The target is the host cell division inhibitor Icd-like protein from Enterobacteriaceae.

Target sequence: MATTLTPSHPQFVFVFAAVRRADRKPRICMLRAVAGDEHAARLSLVRDYILSFAGRLPVAEVRA

Starting nanobody sequence: QVQLQESGGGLVQPGGSLRLSCAASGFPIRHYLMYWVRQAPEKGLEWVSTISSSGRMPYYKDSVKGRFTVSRDNAKNTLYLQMNSLKPEDAAQYYCAAYDQVEYDNPEYRGQGTQVTVSS

Every structure and binding outcome here is a prediction from a modelled complex, not a measurement.

## Mutant 1: positions 35 and 50

We begin with two binder mutations, p.Tyr35Trp in CDR1 and p.Thr50Gly in CDR2. The starting design has no reliable placement on the target, so we cannot say what either residue touches. Predicted binding after the pair is weaker. The mutant cannot be placed either, leaving the loss unexplained, and the start remains our working design.

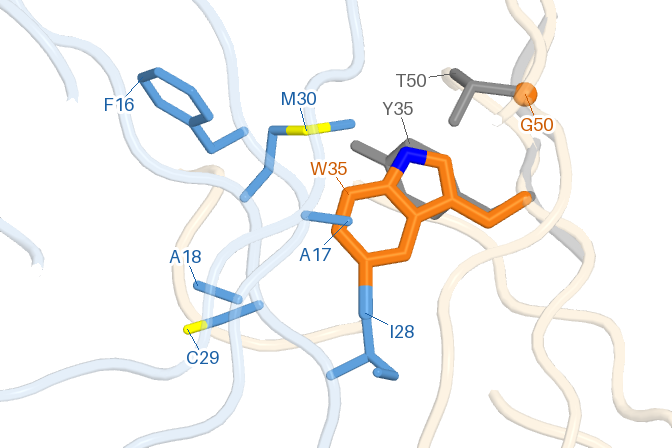
Here are p.Tyr35Trp and p.Thr50Gly near target Ala17, Ile28 and Met30, with old side chains gray and overlaid on the new pose, new ones orange and target residues blue. In every panel, a dashed line is a polar contact in that particular model; some don't hold up in repeat predictions, and the text doesn't count them.

## Mutant 2: position 50

Next comes p.Thr50Tyr alone, with the threonine's partners still unknown. When we examine predicted binding, the result is a loss relative to the working design. Again we have no trustworthy geometry to explain it.

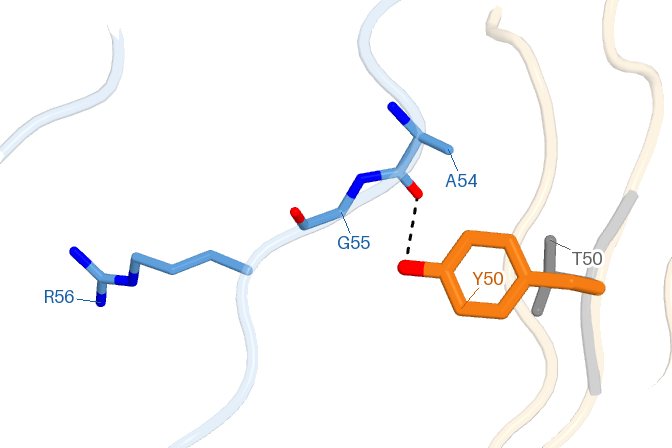
We see p.Thr50Tyr near target Ala54, Gly55 and Arg56, with the old binder overlaid.

## Mutant 3: position 101

In CDR3, p.Gln101Ile replaces a polar glutamine whose contacts are likewise uncertain. The predicted change in binding is a large increase. We now have a defined complex: Ile101 nestles against target Val13, Val15, Arg32 and Val62, and makes a backbone hydrogen bond with that arginine. Three valines offer a greasy patch, which probably suits isoleucine better than an amide. This becomes the working design.

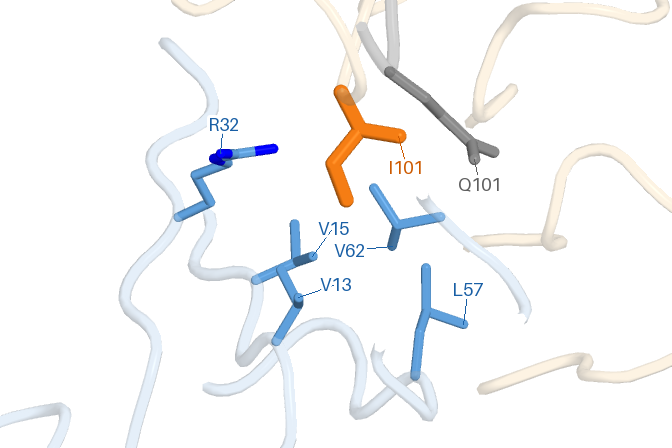
This overlay shows p.Gln101Ile among target Val13, Val15, Arg32 and Val62.

## Mutant 4: positions 101 and 106

Now take p.Ile101Asp with p.Asn106Glu. The isoleucine covers the valine patch, while the asparagine only grazes target Cys29 and Met30. The predicted consequence is greatly weakened binding, and the placement becomes uncertain. Burying a carboxylate among valines should be costly, although we cannot separate the two mutations.

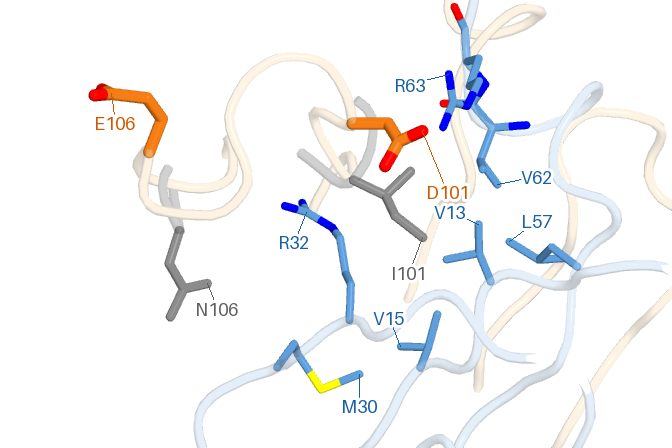
Both p.Ile101Asp and p.Asn106Glu appear with target Val13, Val15, Met30 and Arg32.

## Mutant 5: position 28

In CDR1, p.Pro28Thr replaces a proline that makes no lasting contact with the target. Next to the working design, this mutant is predicted to bind about equally well. Threonine finds no regular partner either, which probably explains the tolerance. The working design stays as it is.

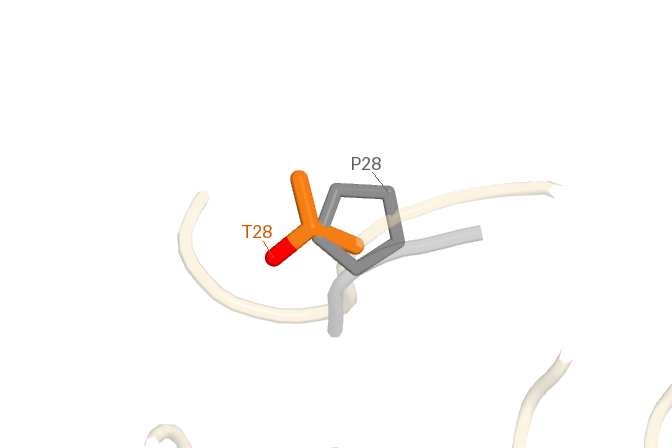
Here is p.Pro28Thr, with no target residue near enough to draw.

## Mutant 6: positions 50 and 52

Consider p.Thr50Asp with p.Ser52Arg in CDR2. Thr50 hydrogen-bonds to the backbone of target Ala54, and Ser52 rests against target Glu61 and hydrogen-bonds to it. With this pair included, the binder is expected to fall far short of the working design. No dependable arrangement emerges. Arginine near glutamate sounds attractive, but these sites may need small, neutral side chains.

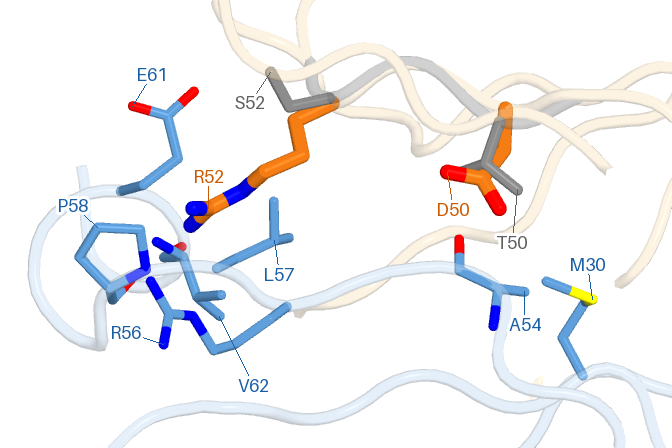
Laid onto the earlier pose, p.Thr50Asp and p.Ser52Arg appear near target Ala54, Leu57 and Glu61.

## Mutant 7: position 35

With p.Tyr35Ile, we replace a ring that lies against target Met30. Computed binding after this mutation is much weaker, and the binder cannot be placed with confidence. Aromatic rings pair well with methionine, and a shorter, branched side chain may fail to reproduce that fit.

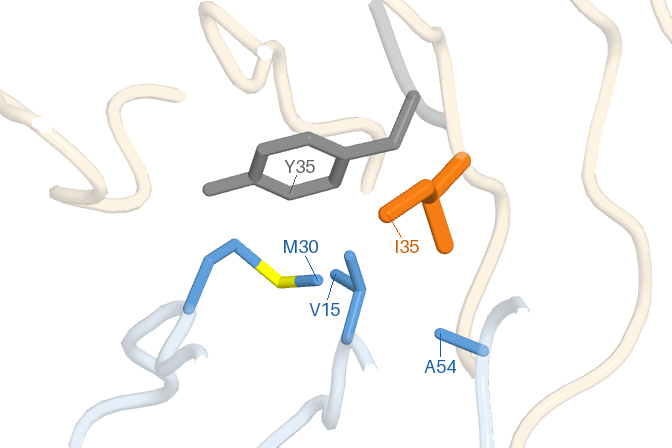
We see p.Tyr35Ile beside target Val15, Met30 and Ala54.

## Mutant 8: positions 33 and 35

Staying in CDR1, we have p.Leu33Phe and p.Tyr35Phe, at residues touching target Val15 and Met30 respectively. For predicted binding, the result is a large loss against the working design. There is no reliable complex to inspect. Extra bulk at 33, the missing hydroxyl at 35, or both could be responsible.

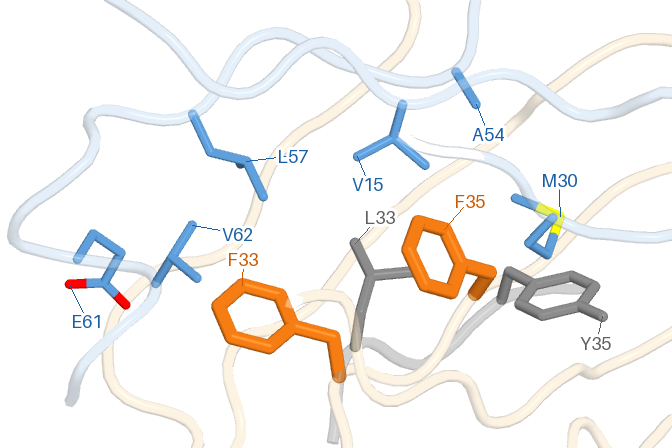
This view shows p.Leu33Phe and p.Tyr35Phe with target Val15, Met30 and Leu57.

## Mutant 9: positions 53 and 99

Here p.Ser53Lys accompanies p.Tyr99Ile. The serine brushes target Glu61, and the CDR3 tyrosine leans on target Met30. The computed change in binding is a decrease.

Lys53 only skims target Glu61 and Val62, while Ile99 still meets Met30. Binder Met57 and Tyr59 gain contacts with target Glu61 and Leu57 respectively, but Ile101 loses target Val13. The binder may sit less favorably, though we cannot say which mutation causes that.

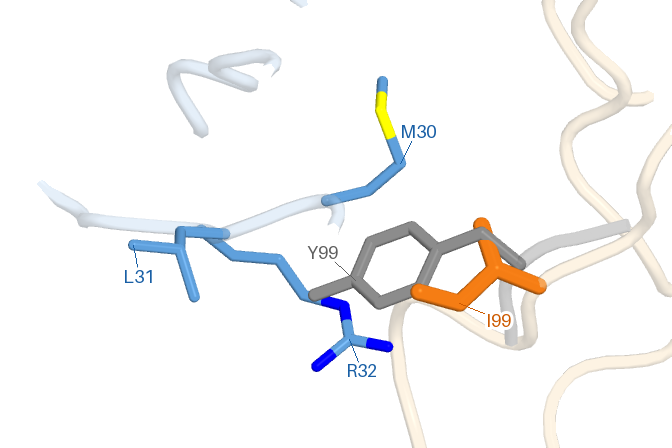
Of the pair, p.Tyr99Ile is shown, beside target Met30, Leu31 and Arg32.

## Mutant 10: positions 28 and 57

Now p.Pro28Thr returns alongside p.Met57Tyr. The proline has no stable partner, while the CDR2 methionine touches target Leu57 and Pro58. The modelled consequence is strengthened binding.

Tyr57 keeps both contacts and adds target Glu61. Elsewhere, Ser52 reaches target Leu57, Ser54 makes a backbone hydrogen bond with target Glu61, and Glu108 meets target Cys29. Since Thr28 stays unengaged and changes little alone, the broad tyrosine ring probably supplies the gain. We carry both mutations forward.

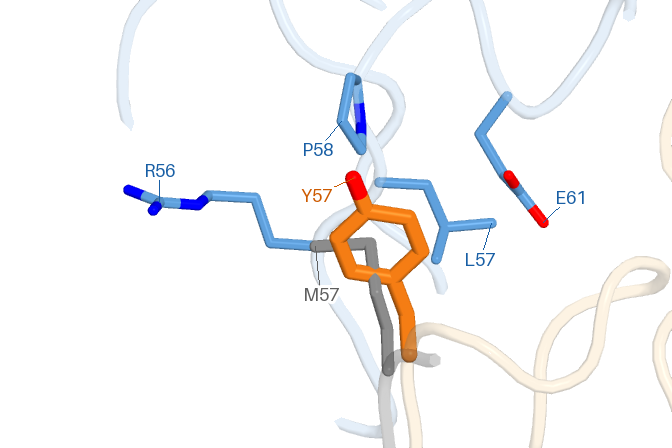
Here is p.Met57Tyr with target Arg56, Leu57, Pro58 and Glu61.

## Mutant 11: glutamate at 99

With p.Tyr99Glu, we exchange a ring on target Met30 for an acid. Next to the working design, this mutant is predicted to bind far worse. Its placement is unresolved, but a charge plausibly makes a poor neighbor for the nonpolar methionine.

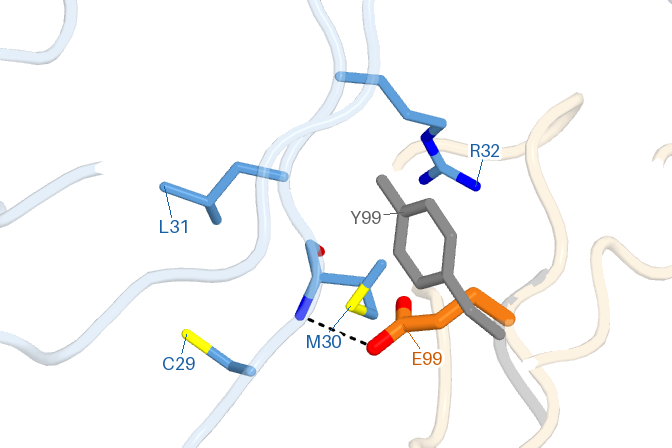
We see p.Tyr99Glu along target Cys29 through Arg32.

## Mutant 12: asparagine at 99

What about p.Tyr99Asn, a neutral amide replacing that same ring on target Met30? As long as it is included, the binder is expected to underperform the working design. Asn99 still touches Met30, and binder Arg56 gains a salt bridge to target Glu61, but Ile101 again loses target Val13. Tyrosine's size may help position CDR3 in a way smaller residues cannot.

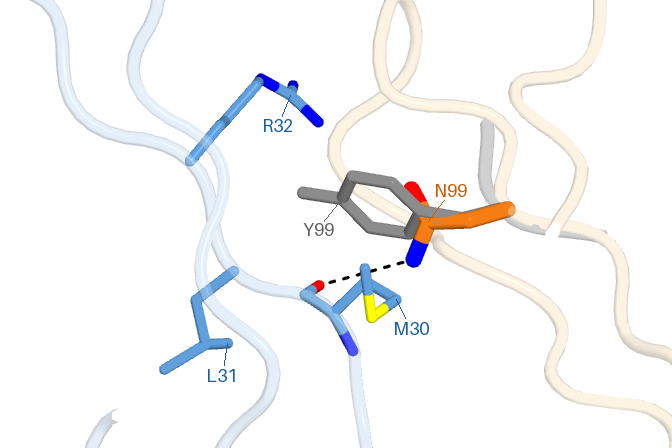
This view places p.Tyr99Asn beside target Met30, Leu31 and Arg32.

## Mutant 13: position 50

Back in CDR2, p.Thr50Trp replaces the threonine bonded to target Ala54's backbone. Predicted binding after this mutation is much weaker.

Yet tryptophan keeps that hydrogen bond and presses against target Val15, Met30, Ala54, Gly55 and Leu57. Look farther out: Tyr59 loses target Phe53, and Glu108 trades its bond to target Met30's backbone for a salt bridge with target Arg27. Binder Arg110 also approaches that positively charged Arg27. The bulky ring probably gains its contacts by disturbing the wider fit.

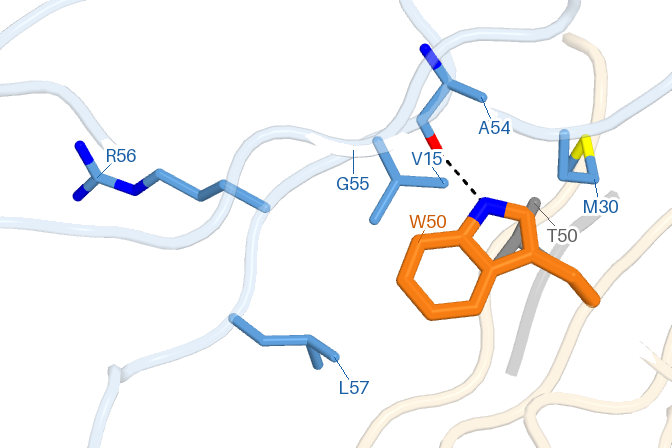
Here is p.Thr50Trp among target Val15, Met30, Ala54 and Leu57.

## Mutant 14: positions 52 and 99

Next, p.Ser52Asn joins p.Tyr99Ile. The serine touches target Leu57 and hydrogen-bonds to target Glu61, and the tyrosine covers target Met30. Examining predicted binding, we find a large loss relative to the working design. No credible placement remains, so either mutation could contribute, although every replacement of Tyr99 so far accompanies a loss.

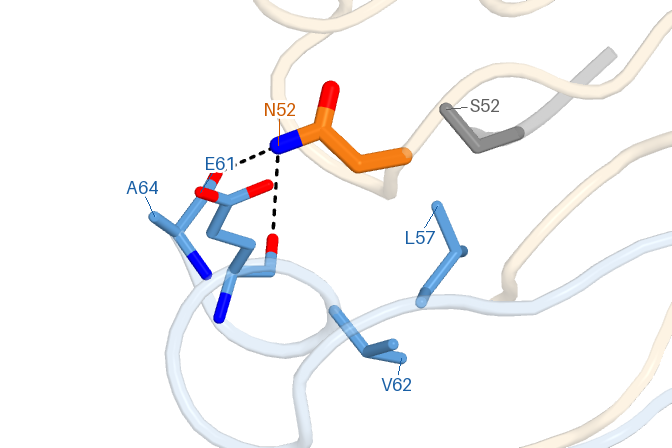
Of the pair, p.Ser52Asn appears, near target Leu57, Glu61 and Val62.

## Mutant 15: positions 103 and 104

In CDR3, we have p.Glu103Tyr and p.Tyr104Leu. The glutamate has no consistent partner, and the tyrosine lies along target Arg32. The predicted change in binding is an increase. Tyr103 remains unengaged and Leu104 meets the same arginine, so the contacts do not explain the gain. Neither mutation can take sole credit, and both enter the working design.

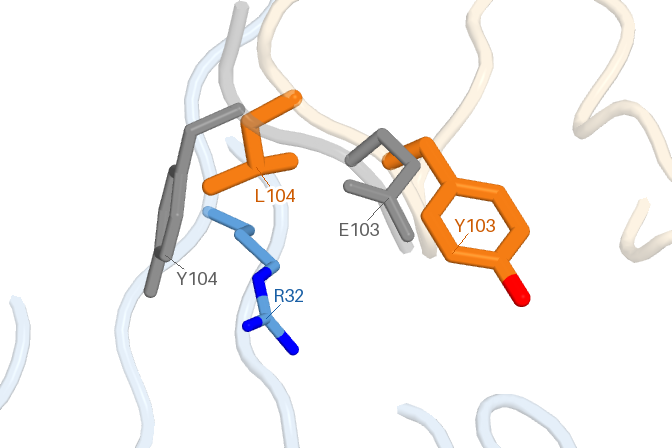
Both p.Glu103Tyr and p.Tyr104Leu are shown with target Arg32.

## Mutant 16: positions 53 and 101

Now take p.Ser53Tyr with p.Ile101Val. The serine just reaches target Glu61, while the isoleucine contacts target Val13, Arg32 and Val62. The computed consequence is greatly weakened binding.

Tyr53 settles against target Glu61 and Val62. Val101 retains target Arg32 and Val62, with a backbone hydrogen bond to the arginine, but misses Val13. Ser52 also loses target Leu57, and Glu108 loses target Cys29. Valine may underfill the patch, or tyrosine may displace CDR2.

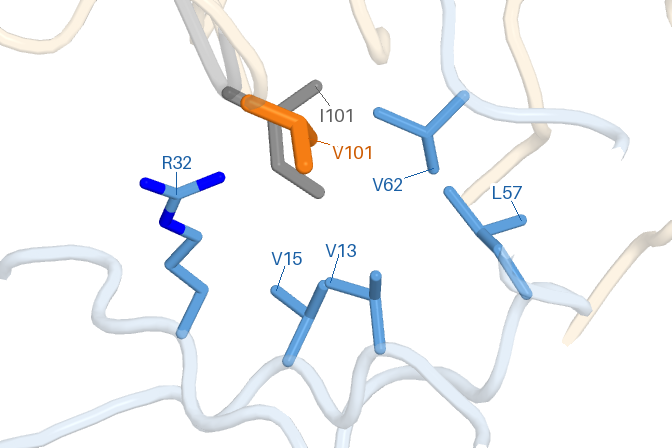
We see p.Ile101Val among target Val13, Val15, Arg32 and Val62.

## What the predictions favor

Our best design is mutant 15, carrying p.Pro28Thr, p.Met57Tyr, p.Gln101Ile, p.Glu103Tyr and p.Tyr104Leu. It has a confidently modelled interface and is predicted to bind far better than the start.

Final sequence: QVQLQESGGGLVQPGGSLRLSCAASGFTIRHYLMYWVRQAPEKGLEWVSTISSSGRYPYYKDSVKGRFTVSRDNAKNTLYLQMNSLKPEDAAQYYCAAYDIVYLDNPEYRGQGTQVTVSS

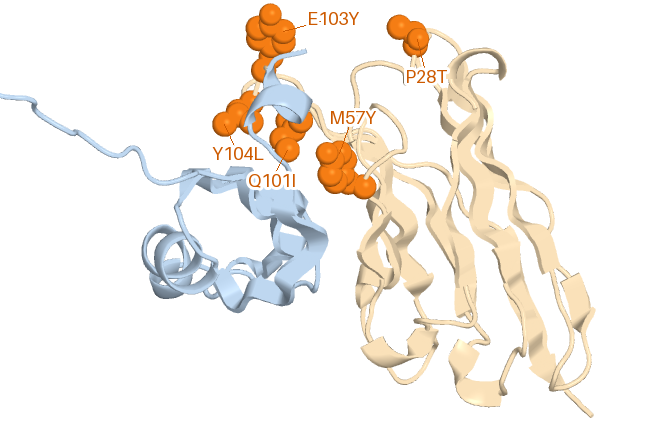
The whole complex shows the target in pale blue, the binder in pale orange and the mutated side chains as orange spheres.

So what does this target want? The predictions favor isoleucine at binder position 101 against the target's valines, and tyrosines at 35 and 99 against target Met30. In CDR2, they favor a tyrosine at 57 over target Leu57 and Pro58, with small hydroxyl residues at 50 and 52 bonding to target Ala54's backbone and Glu61. Tyr103 and Leu104 are favored as a pair, while position 28 accepts proline or threonine.

The same predictions argue against bulky rings at 50, smaller residues at 35 or 99, and acids facing the nonpolar patches. They favor preserving the whole fit over adding contacts at any one position.